The target is the UPF0235 protein KDK09_11205 from Rhodobacterales, or possibly one domain of it. Its binding site is rich in arginine and consists mostly of loops and neighbouring strands.

Target sequence: MSLPDLSGRARPGAMLAVRATPRAKRDAIEDGDPLRIWVTAPADQGRANEAVRKLLAKALGVAPTRLTLKRGQTARDKLFQLD

The starting design is a helical minibinder of 94 residues: SKKLHKELDEMRESTSDKDVEFMLDVVDDYMAPENERVDAEIEAAKSKKEKKELQKNFAGKAGKALIRLYYFMKEQGLLGKPVPKEKLLKFLAQ

Here is the predicted structure of the unmutated complex.
């Protein structure tokens, strides 16, 4: 299962809206606004947030360290900033 | 907790992704005011330890609500059926 190519969104300073679903049966991304992202990780202690950040970075073709979660630490609606 | 995590894992294995997403949407609506307060507290938190504790506490409450909803729907034969969110929110508010 391949991720969508989101490299066209990988502009420095981009703000990326995400609707996250934790505890999914497998990882997936559906392109859109918001981006819909499924991760197998549970929500607690930020594990789902970290999984979402890594998966999103992979689809964007960027290092995960370039993505910062700006909003939605506990909410499923999240906002990431690409540096 | 270990018990809550086991219950959530069992729910995931026995429930379609569509049904899980619907239940999560209901729990989101139920917890929205606390979610906004807790996210603001996390953004203001000065240490990683404080942020993790706030996330853990909120996740526990959300997980418990989700499990309560799951068992209610399962026992009532409502899984996979069109159920008004209002009925489910009323149940959770008890």
């Amino acid at each position: 299962m391949s991720l969508p190519d989101l490299s066209g969104r990988a502009r420095p300073g981009a703000m990326l809206a995400v609707r996250a679903t934790p505890r999914a049966k497998r990882d997936a991304i559906e392109d859109g606004d918001p981006l819909r992202i499924w991760v197998t990780a549970p929500a607690d202690q930020g594990r789902a947030n970290e999984a979402v950040r890594k998966l999103l970075a992979k689809a964007l073709g960027v290092a995960p360290t370039r993505l910062t979660l700006k909003r939605g630490q506990t909410a499923r609606d999240k906002l990431f900033q690409l540096d | 907790s270990k018990k809550l995590h086991k219950e959530l894992d069992e729910m995931r294995e026995s429930t379609s992704d569509k049904d899980v997403e619907f239940m999560l949407d209901v729990v989101d609506d139920y917890m929205a005011p606390e979610n906004e307060r807790v996210d603001a507290e996390i953004e203001a938190a000065k240490s990683k330890k404080e942020k993790k504790e706030l996330q853990k506490n909120f996740a526990g409450k959300a997980g418990k609500a989700l499990i309560r909803l799951y068992y209610f729907m399962k026992e009532q034969g409502l899984l996979g059926k069109p159920v008004p969110k209002e009925k489910l929110l009323k149940f959770l508010a008890q």

Every structure and outcome here comes from computational prediction, with nothing measured at the bench.

Binder helix 1 lies against target R23. Helix 2 runs past target R19, R36 and R76 to the loop around T74, and helix 3 meets that loop along with target D44 and Q45. Each substitution is made in the best binder so far, called the parent, and judged against it.

## Design 1: N35→L

N35→L, in helix 2, is expected to reduce affinity. Asparagine hydrogen-bonds to target T74 and rests against A75. Leucine touches both, but its side chain cannot hydrogen-bond, and binder D39 also loses its bond to the T74 backbone. This loop seems to prefer a polar partner, and N35 stays.

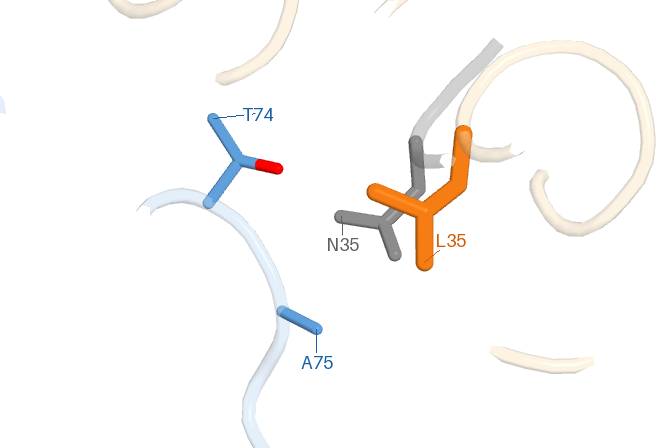
N35→L beside target T74 and A75, with the old side chain gray, the new one orange and target residues blue. Throughout, dashed lines are the polar contacts of just the one model drawn; the text goes by what most predictions agree on, which may be fewer bonds.

## Design 2: D17→N

D17→N, early in helix 2, is predicted to be tolerated. Aspartate lies against target K25, whereas asparagine bonds to the K25 and R26 backbone and touches W38. Hydrogen bonds from binder T15 to target K25 and from binder E21 to target T21 disappear, perhaps cancelling the gains. The parent is kept.

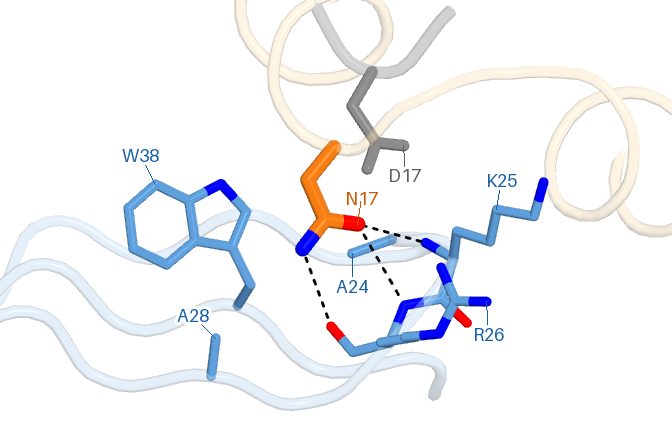
D17→N with target K25, R26 and W38.

## Design 3: D39→E

With D39→E in helix 2, predicted affinity rises. Aspartate engages only target T74. Glutamate still bonds to that residue, but lies along G72, Q73 and T74 and hydrogen-bonds to the backbone from Q73 to A75. The extra methylene probably brings the carboxylate within reach of the loop's amide groups. This design becomes the parent.

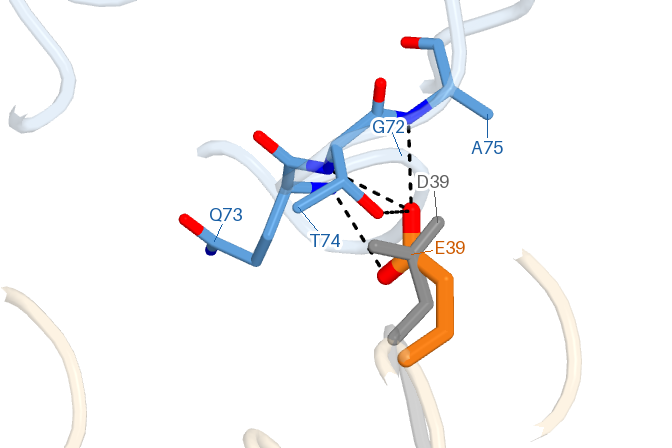
D39→E with target G72, Q73, T74 and A75.

## Design 4: F72→Y

F72→Y, in helix 3, leaves predicted affinity about the same. Neither ring makes lasting contact with the target, so the added hydroxyl has no evident partner there. The substitution is not carried forward.

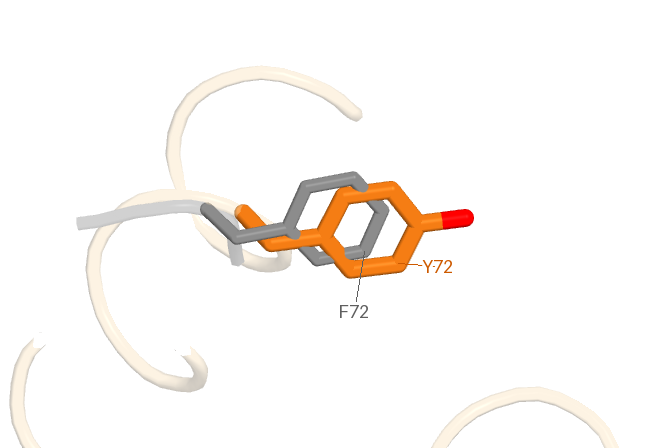
F72→Y, with no target residue near enough to draw.

## Design 5: V20→H

V20→H, in helix 2, comes out far ahead in the prediction. Valine has no stable contact with the target, while histidine rests against target R23. Nearby, binder H5 gains a backbone hydrogen bond with R23, and binder D17 forms a salt bridge with target R26, although binder R12 moves close to the similarly charged target K25.

A flat, polar ring is a reasonable neighbour for arginine, and it may help seat this whole loop. The new parent carries both H20 and E39.

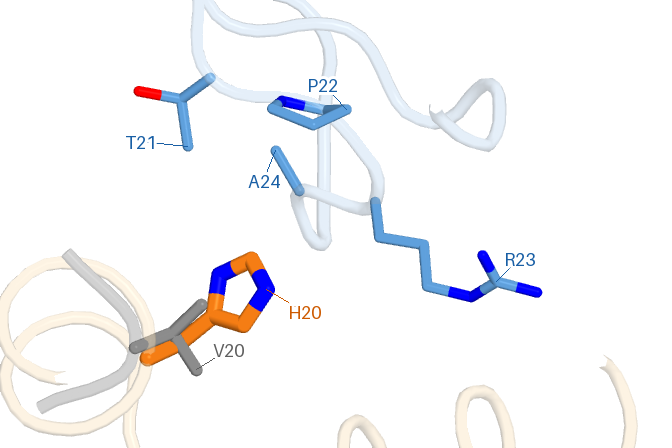
V20→H with target T21, P22, R23 and A24.

## Design 6: D28→E

Lengthening a helix 2 acid with D28→E makes little difference to predicted affinity. Aspartate forms salt bridges with target R19 and R76. Glutamate keeps the R19 bridge and still touches R76, but loses that ion pair and approaches the negative target D77. The remaining charge pairing appears sufficient. The parent keeps D28.

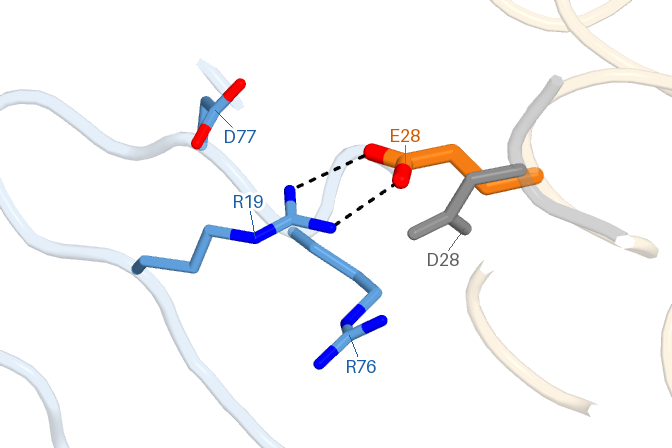
D28→E with target R19, R76 and D77.

## Design 7: D17→Q

Predicted affinity falls with D17→Q. The salt bridge to target R26 gives way to a glancing contact with W38, and binder E21 loses its hydrogen bond to target T21 and its salt bridge to R76. Since neutral asparagine is tolerated here in an earlier parent, glutamine's length may matter as well as the lost charge. D17 stays.

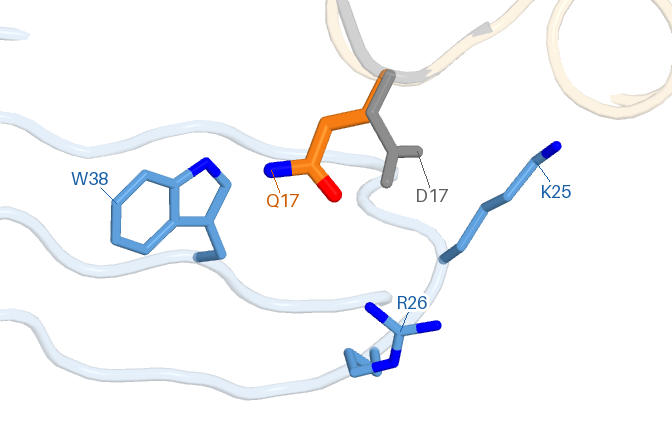
D17→Q with target K25, R26 and W38.

## Design 8: E7→K

The charge reversal E7→K, in helix 1, is predicted to be tolerated. Neither side chain holds a contact with the target. Elsewhere, binder D17 loses its bridge to target R26, and binder H20 shifts from target R23 to the P22 backbone, suggesting that neither original contact is essential. The parent is unchanged.

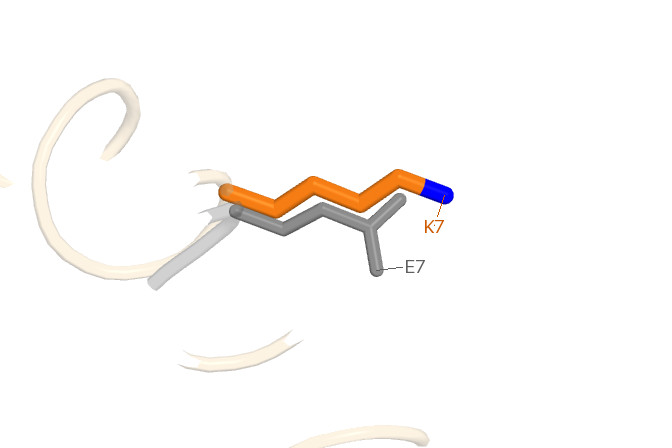
E7→K, with no target residue close enough to show.

## Design 9: N35→Q

N35→Q comes out level with the parent in the prediction. Glutamine preserves the hydrogen bond to target T74 and the contact with A75, while binder E39 adjusts its hold on the loop. Set beside leucine, this suggests that the amide matters more than its exact reach. N35 is retained.

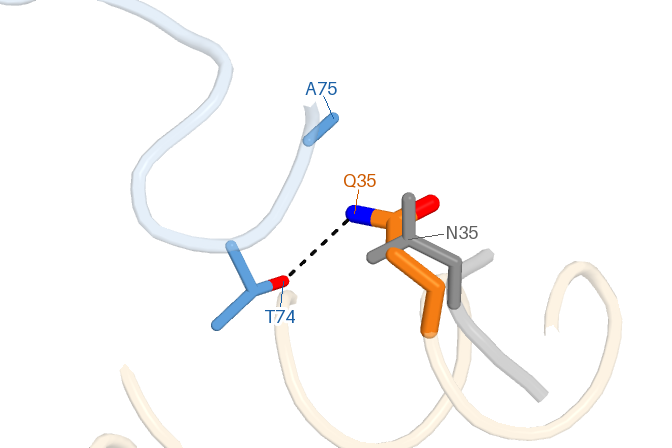
N35→Q with target T74 and A75.

## Design 10: K52→Q

K52→Q, in helix 3, is expected neither to help nor to hurt. Lysine only grazes target Q45, and glutamine makes no lasting contact, so there seems little to lose. The substitution is set aside.

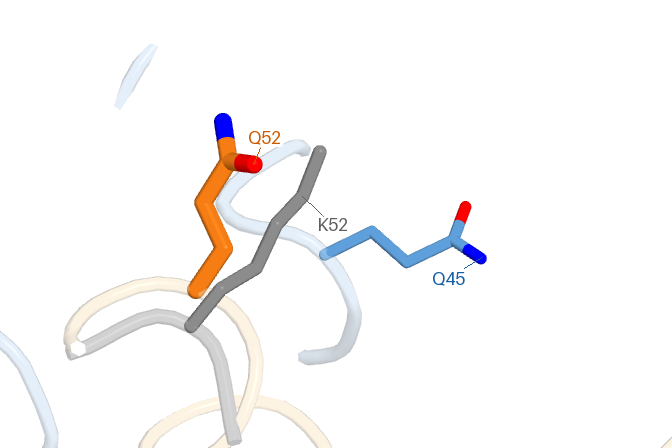
K52→Q near target Q45.

## Design 11: H20→I

H20→I is predicted to be severely damaging. Isoleucine scarcely reaches target R23, where histidine rests, and binder H5 and R12 lose their backbone-mediated hydrogen bonds with that arginine. Isoleucine and the original valine are both β-branched and nonpolar, and both trail far behind histidine, so its ring shape or polarity probably supports the surrounding network. H20 stays.

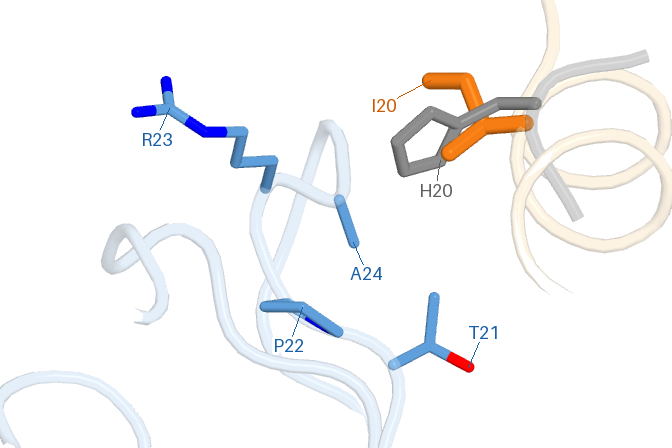
H20→I with target T21, P22, R23 and A24.

## Design 12: R12→W

R12→W, in helix 1, comes out behind in the prediction. Arginine bonds to the backbone of target R23 and lies against K25. Tryptophan removes that meeting of positive charges, but merely leans on R23, and binder H5 also loses its backbone bond there. The hydrogen bonds may be worth more than the relief from repulsion. R12 is kept.

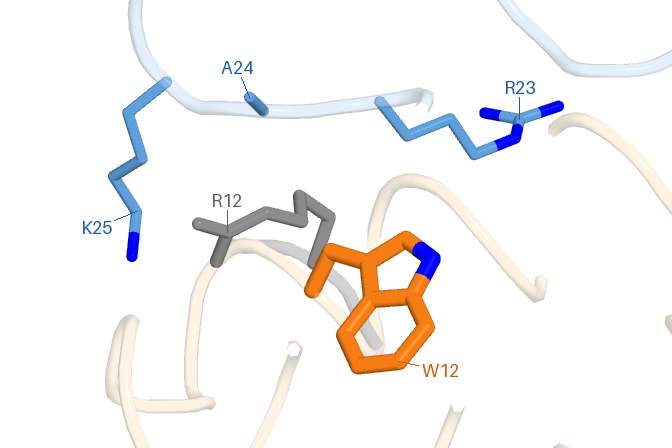
R12→W with target R23, A24 and K25.

## Design 13: H5→D

Predicted affinity holds steady with H5→D in helix 1. Histidine hydrogen-bonds to target R23 and D44 and touches P42. Aspartate keeps the backbone bond with R23 and adds a salt bridge to it, but places its negative charge beside D44. Gain and cost plausibly balance, and H5 remains.

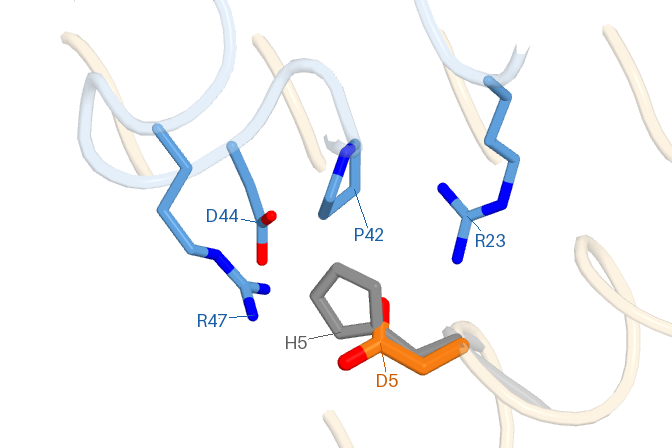
H5→D with target R23, P42, D44 and R47.

## Design 14: D28→N

D28→N is expected to hurt binding. Asparagine is about the size of aspartate and still touches target R76, but the salt bridges to R19 and R76 vanish, along with some more distant contacts. Given that glutamate is tolerated, negative charge is the likely requirement at this position. The parent keeps its aspartate.

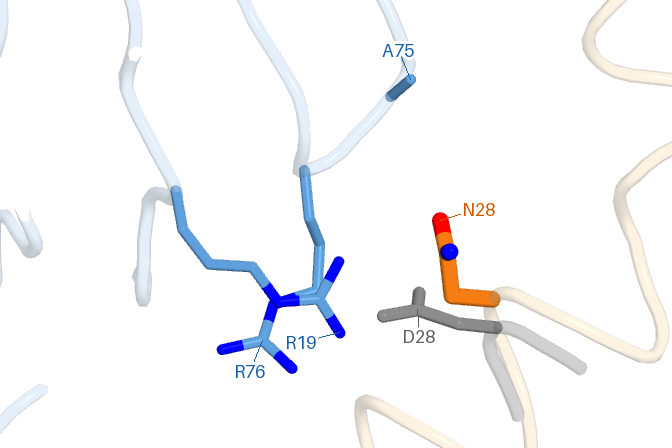
D28→N with target R19, A75 and R76.

## Design 15: K52→N

K52→N has no clear effect on predicted affinity. Like glutamine, asparagine gives up a faint contact with target Q45 and finds no replacement, which again suggests a peripheral position. The parent stands.

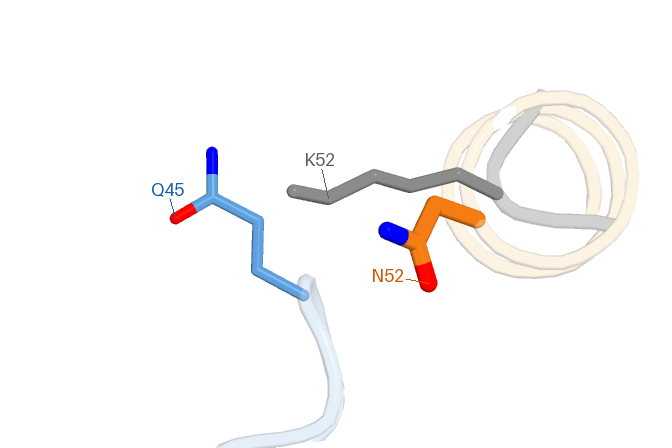
K52→N near target Q45.

## Design 16: Q55→H

In helix 3, Q55→H is predicted to be tolerated. The hydrogen bond to target Q73 is exchanged for one to the A43 backbone, and the ring settles against T74. One polar contact apparently stands in for another. The substitution is not adopted.

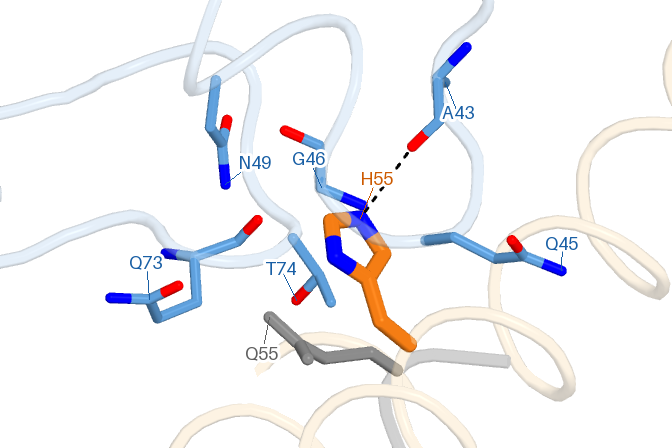
Q55→H with target A43, Q73, T74 and their neighbours.

## Design 17: Q55→K

Q55→K finishes about even with the parent in the prediction. Lysine, like glutamine, hydrogen-bonds to target Q73, and it also lies along that residue. All the side chains tried here can donate a hydrogen bond, which may explain their similar results. Q55 stays.

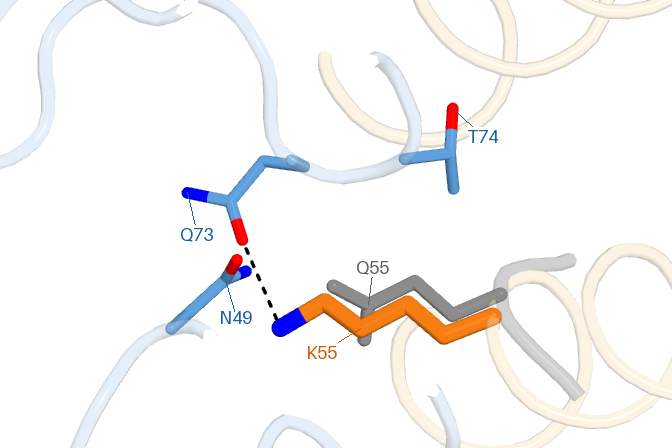
Q55→K with target N49, Q73 and T74.

## What the target wants

The best binder overall is design 5, which carries V20→H/D39→E. It comes out far ahead of the start in the prediction, with a confidently modelled interface.

Final sequence: SKKLHKELDEMRESTSDKDHEFMLDVVDDYMAPENERVEAEIEAAKSKKEKKELQKNFAGKAGKALIRLYYFMKEQGLLGKPVPKEKLLKFLAQ

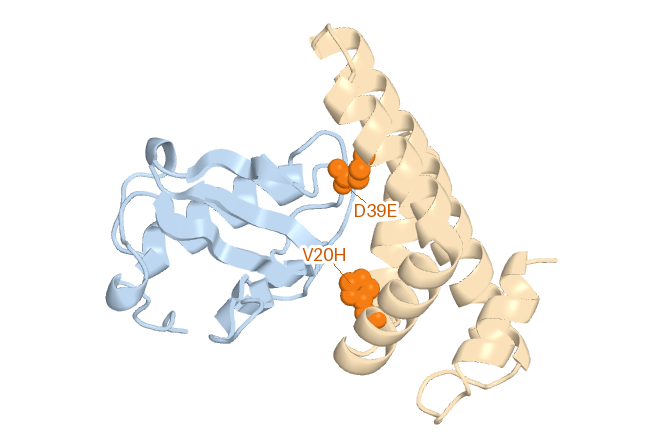
The final complex, with the target pale blue, the binder pale orange and the side chains from V20→H/D39→E as orange spheres.

The predictions favor an acidic face on helix 2. Binder E21, D25 and D28 pair with the target's cluster of R19, R36 and R76. Only position 28 is varied among these, and it accepts either acid.

At the target's R23 loop, they favor histidine at binder position 20, arginine at 12 and a short polar side chain at 17, with binder H5, L8 and D9 also surrounding R23. At the target's T74 loop, they favor the reach of glutamate at binder position 39 and an amide at 35. Binder positions 5 and 55 accept the polar alternatives tried, while 7, 52 and 72 appear to contribute little.

The choices to avoid, according to the predictions, are β-branched aliphatic residues at binder position 20, tryptophan at 12, glutamine at 17, leucine at 35 and loss of the negative charge at 28.